Nanobody design against a bacterial CdiI immunity protein domain-containing protein

The target, a bacterial CdiI immunity protein domain-containing protein: MGLLYPTMRRELFEYLEWLSRAPSPSSEKDQEMVDHVVHFFFDDTGLADDPLRAVGAFLYDRQEAVAVARVVAEIDQILLRYGTERPNRFYLQAPEWAELTRLAGDTYRRLVTSDTALEES

The starting nanobody, numbered sequentially rather than by an antibody scheme: EVQLVESGGGLVQAGGSLRLSCAASGSISRVLSVGWYRQAPGKQRVVVASIFAEEVILYSNSVKGRFTISRDNAKNTVYLQMNSLKPEDTAVYYCWLRLSLNDNYWGQGTQVTVSS

In silico complex, binder last:
């Protein structure tokens, strides 16, 4: 079951779980997490460049890669609509954040299901 | 260094179809996202269709099942096939191309007018 970067998969779980929770826009911690999420998905992982390269690295298959890429695409659309220079609380308050939350939750559960199935086999 | 030129807009009756084209000039390697947004007079811009990282296609709920986005990489051209057009689709349609979060290009826009 050797993923090349299992630590990155663990980080992905943490970011997806955080994204899946209702935001607290006045929370300075939640505002800081916006920066971390953008850096992780757009800079650290290559998911915004070629999500299929994550297969074997920290994702198991194409279905996982497409699901995670959908989360990144929703972030991309929020940043396209509003630009990248707004205060972070603005993005947390944007109506489009609700769809990101829902999609992140669905994606998180998919990845948990994959890990649970492998542990039981 | 990238220029985008939209074409294919015009006047059409409700229920009709149009195909928009967005031709990109310049040297383009990998694209973060491409797509179409529209703006009706006095309204905010709305993304209607997009392709992210060459893998994920997204549509707004108002156009799902009626509009289809596609891309011809050999021609550096993005298309929007618009079927079953409604008067509420009347807007200026713009394409965009993002190379990165801070490296973005927009076209001049093409008018789509749907009469009843």

All structures and binding effects here are computed predictions, and none comes from an experiment.

The first design carries Arg30Asp in CDR1, and the predicted effect is strongly negative. The binder's Arg30 forms a salt bridge with Asp49 in a target loop and hydrogen bonds to that residue's backbone. Asp30 makes no lasting contact, and the binder's Ser50 also loses its hydrogen bond to the target's Gln77. A short, negative side chain is probably a poor match for this acidic loop.

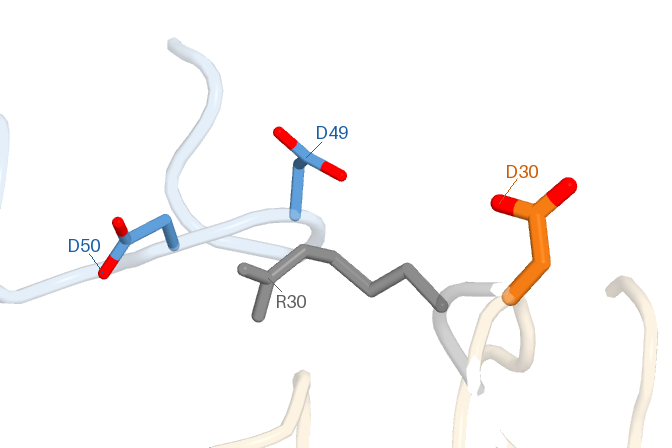
Arg30Asp near the target's Asp49 and Asp50, with the old side chain in gray, the new one in orange and target residues in blue. Only one of the repeated predictions is pictured each time, with dashes for its possible hydrogen bonds; a bond that most other predictions lack is treated as absent in the text.

Ser50Asn, in CDR2, makes a much poorer predicted binder than the starting design, which is still the running best. Ser50 hydrogen bonds to Gln77 on a target helix. Asparagine can form hydrogen bonds too, but it is larger and may not fit the same space. The model cannot place this design reliably, so that explanation is tentative.

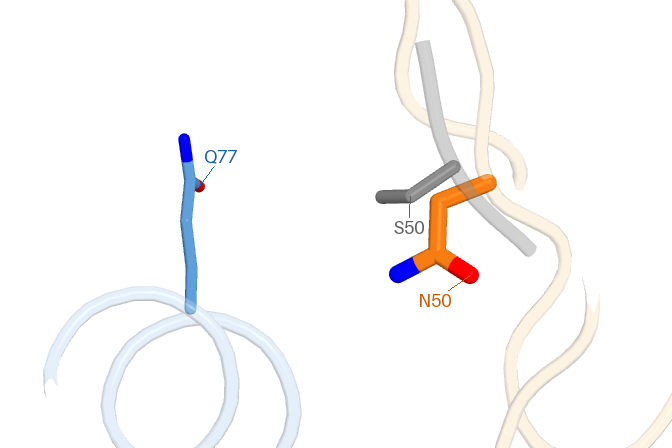
Ser50Asn with the target's Gln77.

Phe52Tyr, also in CDR2, is predicted to diminish binding greatly. The Phe52 ring lies against the target's Ala48, Val72, Ala73 and Asp76, between a loop and a helix. Tyrosine adds only a hydroxyl, which could be hard to accommodate on this snug, mostly nonpolar surface. No dependable structure of the complex emerges to confirm that.

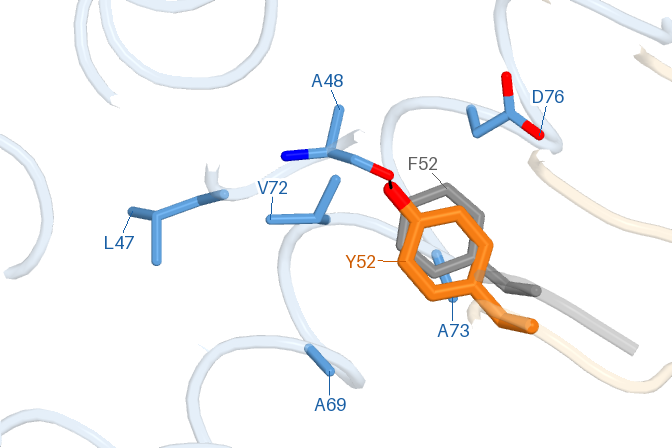
Phe52Tyr among the target's Ala48, Val72, Ala73 and Asp76.

With Leu101Pro in CDR3, the nanobody is far less likely to bind, by the model. Leu101 touches the target's hydrophobic Phe42 and Leu79, whereas proline keeps only Phe42. The shorter reach probably leaves part of this patch uncovered, and proline may also constrain the loop's backbone.

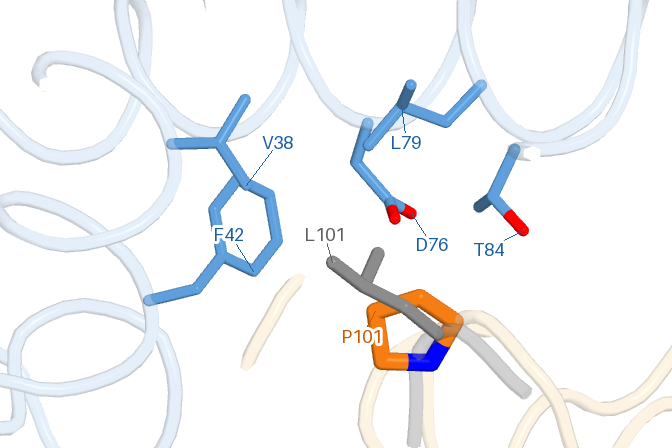
Leu101Pro with the target's Phe42 and Leu79.

Trp96Leu, at the base of CDR3, is predicted to boost binding. Both side chains rest against the target's Leu80, so the hydrophobic contact survives with less bulk. Nearby, the binder's framework Tyr37 gains a hydrogen bond to the target's Gln77, while Ser50 loses its bond to Gln77 and Ser33 loses its bond to the target's Asp76. The smaller residue may let the surfaces settle together more comfortably. This design becomes the running best, and Leu96 is carried forward.

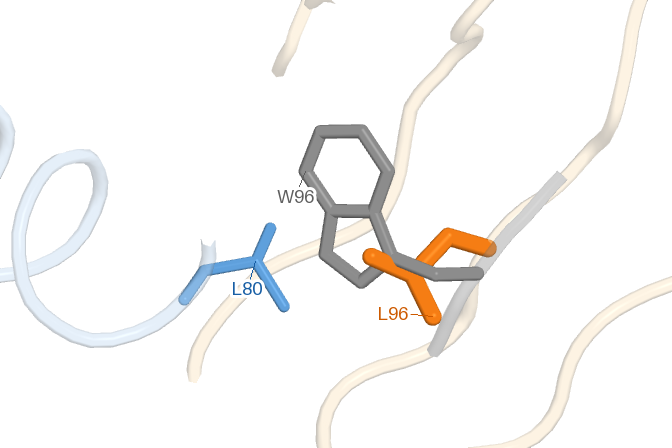
Trp96Leu beside the target's Leu80.

For Glu55Asp in CDR2, the predicted effect is negative and large. Glu55 lies along the target's Pro51 and Leu52 and ends in a salt bridge with Arg62. Aspartate keeps the salt bridge but loses the nonpolar contacts. The binder's Val47 and Leu58 also come away from the target's Gln77 and Ala73, respectively. Charge alone seems insufficient here, since glutamate's extra methylene lets it cover the surface on its way to the arginine.

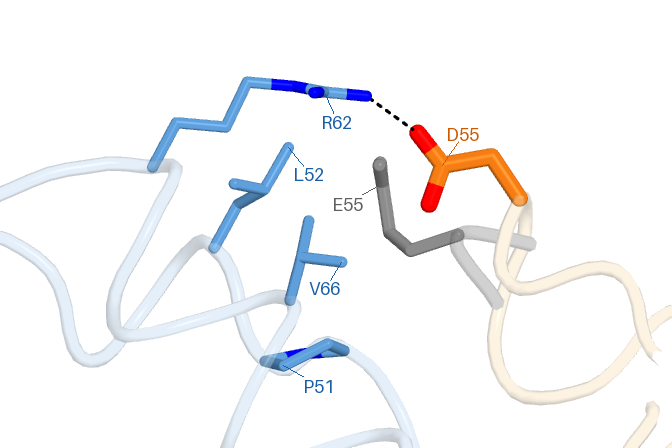
Glu55Asp with the target's Pro51, Leu52 and Arg62.

The design with Val56Met, at the next position in CDR2, is a far poorer predicted binder. Val56 sits against Ala69 and Arg70 on a target helix, while methionine reaches Val66 instead. The binder's Glu55 loses touch with the target's Pro51 and Leu52, and Leu58 with Ala73. The longer side chain appears to unsettle this whole stretch of CDR2.

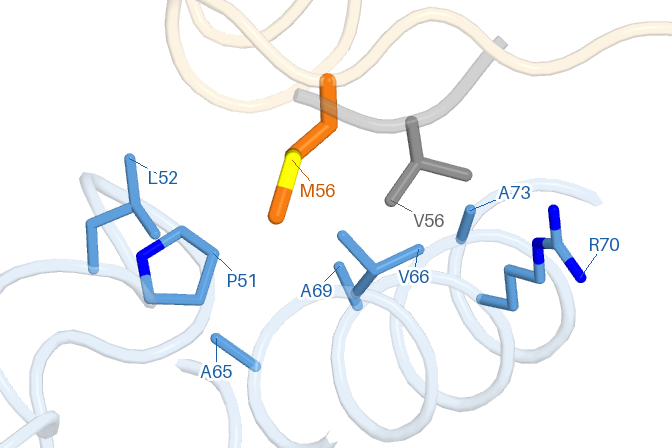
Val56Met near the target's Val66, Ala69 and Arg70.

Asn104Phe, in CDR3, is predicted to reduce binding sharply. Asn104 only grazes the target's Leu80, whereas phenylalanine makes full contact with it, and the binder's Arg98 fits more closely against the target's Asp76. These gains do not explain the result, but they show that added hydrophobic contact need not improve a design.

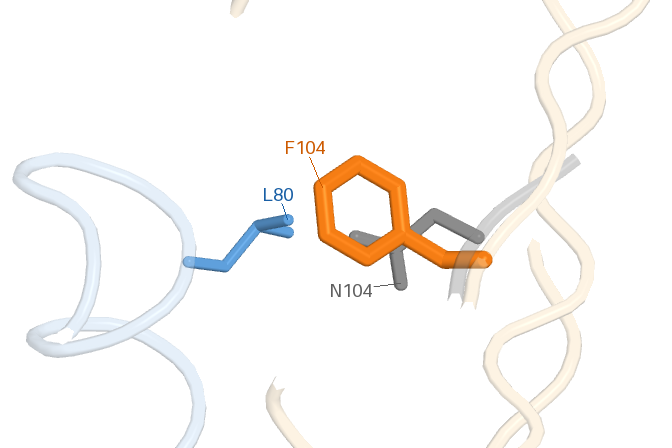
Asn104Phe beside the target's Leu80.

Val56Thr leaves the nanobody less likely to bind, by the model. Threonine has nearly the shape of valine, with a hydroxyl in place of a methyl group. It keeps the contact with the target's Ala69 but loses Arg70. The binder's Glu55 slips off the target's Pro51, while Ala53 gains contact with Ala48. The setback is smaller than with methionine, which suggests that a compact shape matters here and that a fully nonpolar one is preferable.

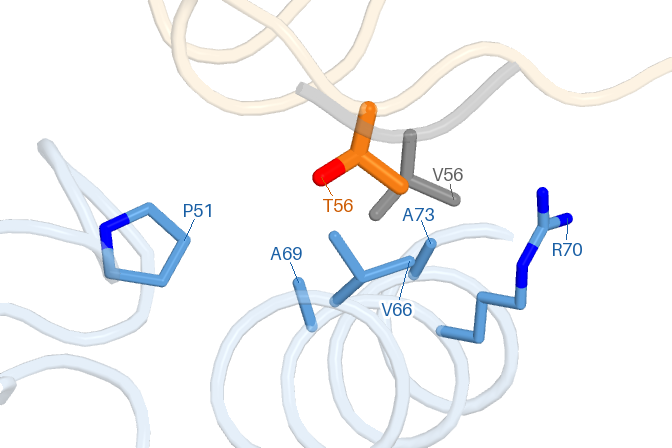
Val56Thr near the target's Ala69 and Arg70.

The predicted effect of Ala53Phe, in CDR2, is negative. Ala53 touches the target's Pro51, and the ring extends that contact to Ala48, Ala69 and Val72. However, the binder's Leu32 and Phe52 both lose Ala48, and Val47 loses Gln77. New contacts from Phe52 to the target's Gln77 and a salt bridge from Arg30 to the target's Asp50 evidently do not compensate. The large side chain seems to gain its place by displacing its neighbors.

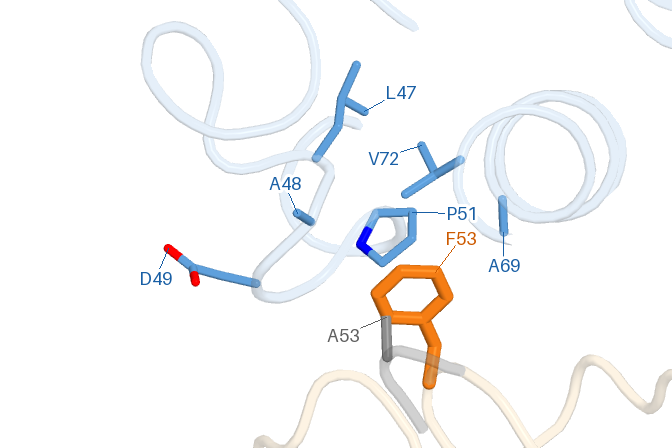
Ala53Phe among the target's Ala48, Pro51, Ala69 and Val72.

Leu32Met, in CDR1, gives a better predicted binder. In the running best, Leu32 touches the target's Ala48 and Asp76. Methionine keeps Ala48 and exchanges Asp76 for Phe42. Its flexible, unbranched chain probably suits the aromatic ring better than leucine suits the acidic neighbor. The design with both Met32 and Leu96 is now the running best.

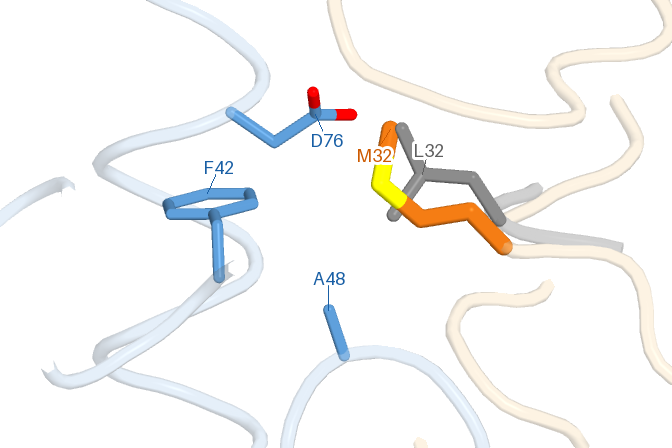
Leu32Met with the target's Phe42, Ala48 and Asp76.

Phe52Leu is predicted to diminish binding by a wide margin. Leucine gives up the ring's contacts with the target's Ala48, Val72, Ala73 and Asp76 and touches only Ala69, while the binder's Val56 picks up Val66. Hydrophobicity alone therefore seems inadequate. Taken with the tyrosine result, this points to a site that fits a flat ring with no polar group attached.

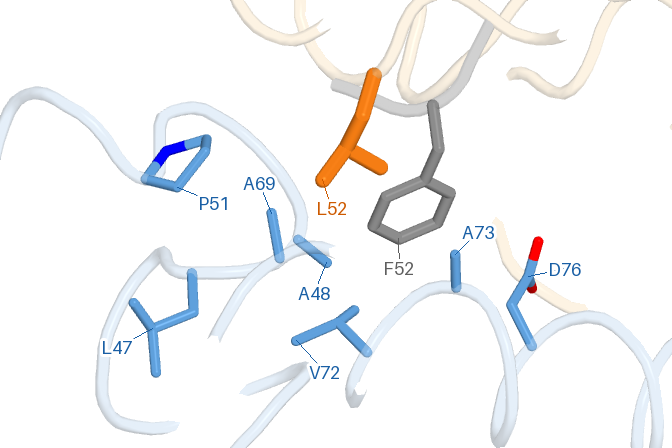
Phe52Leu near the target's Ala48, Ala69, Val72, Ala73 and Asp76.

Leu101Asn has a strongly negative predicted effect. Asparagine is close to leucine in size but polar, and it holds neither Phe42 nor Leu79 of the target. The binder's Asn102 loses its hydrogen bond to the target's Thr84, while Ser100 gains one to Asp49, suggesting that CDR3 shifts. As with proline, the likely cost is poorer coverage of the hydrophobic patch.

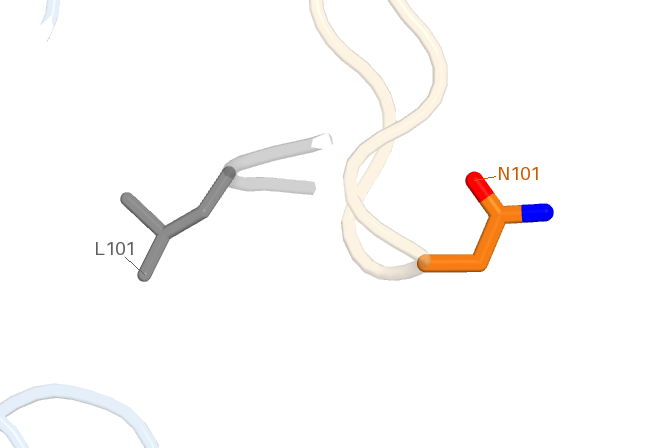
Leu101Asn, with the old binder laid onto the new pose and no target residue close enough to be drawn.

Val56Met, tried this time alongside Met32, again makes the nanobody much less likely to bind, by the model. Methionine now keeps the target's Ala69 and reaches Val66, but still loses Arg70. The neighboring contacts hold on this occasion, so their earlier loss cannot be the whole explanation. A poor fit of the long side chain against the helix is the more consistent reading.

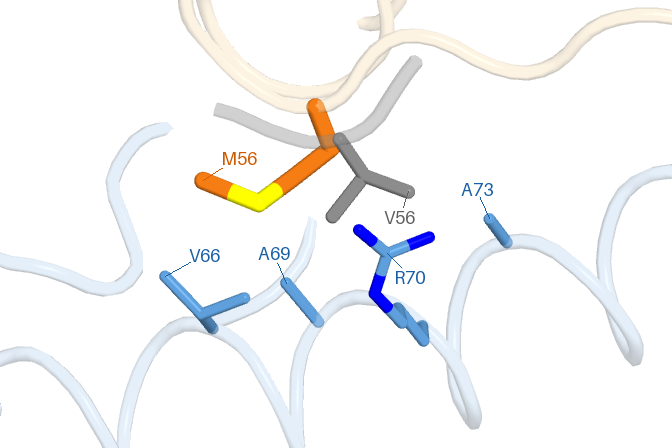
Val56Met with the target's Val66, Ala69 and Arg70.

Ala53Ile yields a considerably poorer predicted binder. Isoleucine retains the target's Pro51 and adds Ala48 and Asp49. Meanwhile the binder's Phe52 loses Ala48, Glu55 loses the target's Leu52, and Asn102 loses its hydrogen bond to Thr84. Both larger residues tried at position 53 separate Phe52 from Ala48, so alanine's value may lie in leaving room for that ring.

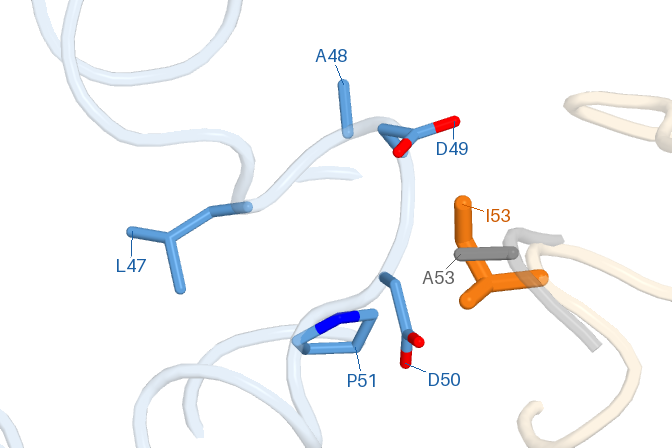
Ala53Ile against the target's Ala48, Asp49 and Pro51.

With Arg98Phe in CDR3, predicted binding falls steeply. Arg98 forms a salt bridge with the target's Asp76 and also lies against Leu80. Phenylalanine could supply nonpolar contact, but it cannot pair with the carboxylate. The lost charge pairing is a plausible cause, although the position of this design on the target is too uncertain to show it.

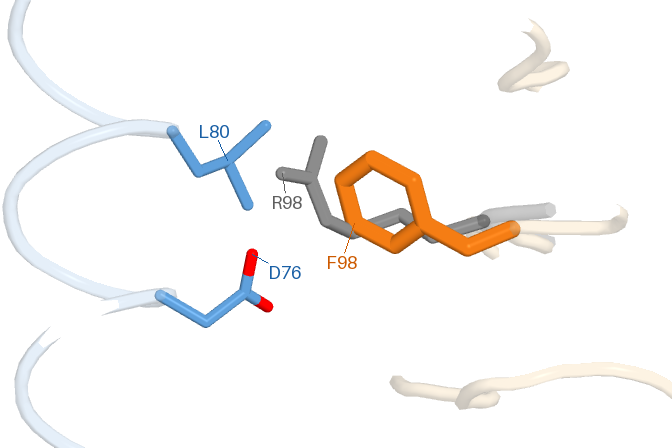
Arg98Phe laid onto the earlier design's pose, with the target's Asp76 and Leu80.

Ser33Asp, in CDR1, is predicted to have a large negative effect. In the running best, Ser33 makes only slight contact with the target's Asp76. An aspartate would bring a negative charge close to that carboxylate, and repulsion may disrupt the interface. This remains an inference, because the model finds no trustworthy arrangement for the complex.

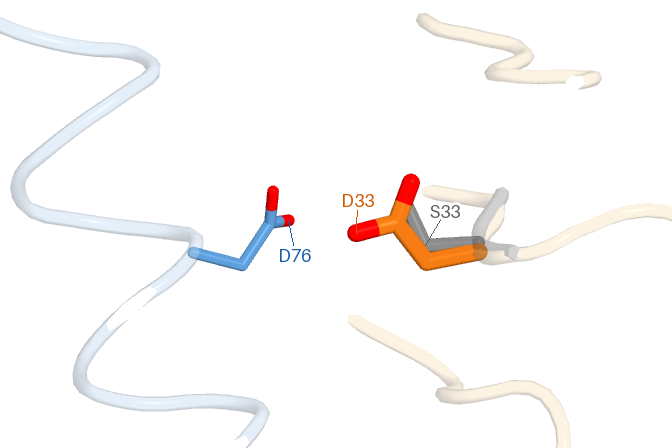
Ser33Asp laid onto the earlier design's pose, with the target's Asp76.

The best design overall combines Leu32Met and Trp96Leu. It is a better predicted binder than the starting nanobody, and its interface is modelled with confidence.

Its sequence: EVQLVESGGGLVQAGGSLRLSCAASGSISRVMSVGWYRQAPGKQRVVVASIFAEEVILYSNSVKGRFTISRDNAKNTVYLQMNSLKPEDTAVYYCLLRLSLNDNYWGQGTQVTVSS

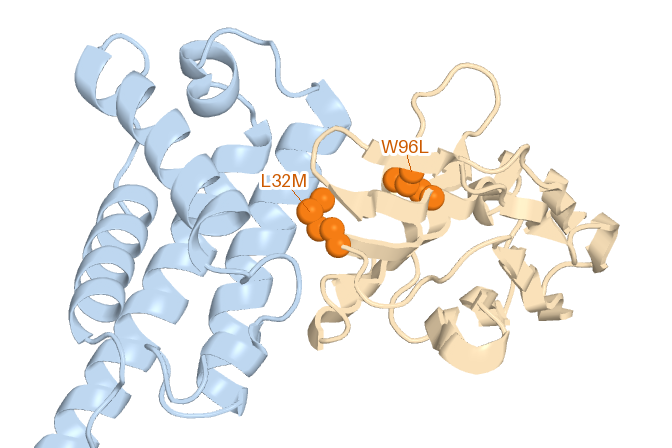
The final complex, with the target in pale blue, the binder in pale orange and the side chains that differ from the start as orange spheres.

The predictions favor a binder that covers the target's helical face and adjoining loop with closely fitted nonpolar side chains. The binder's Phe52 supplies a plain aromatic ring against Ala48, Val72, Ala73 and Asp76. Beside it, position 53 does best small, and position 56 compact and nonpolar. Flexible Met32 and aliphatic Leu101 cover the target's Phe42, with Leu101 also reaching Leu79. Against the target's Leu80, leucine is preferred to tryptophan at position 96.

Among the charged residues, the predictions favor Arg98 opposite the target's Asp76, and Glu55, which is long enough to lie along Pro51 and Leu52 while pairing with Arg62. Arginine is preferred to aspartate at position 30, although in the final model it sits near the target's like-charged Arg53 and no longer shows the salt bridge to Asp49. Hydrogen bonds from the binder's Tyr37, Gln44 and Asn102 to the target's Gln77, Arg81 and Thr84, respectively, round out the interface, though those binder positions are untested.

The changes to avoid, by the model, are aspartate at binder position 30, 33 or 55, larger side chains at 50, 53 or 56, and an aromatic ring at 98 or 104. Added polarity at 52, 56 or 101 is also disfavored, as are leucine at 52 and proline at 101. On this target, new contacts appear to help only when the side chain making them fits among its neighbors.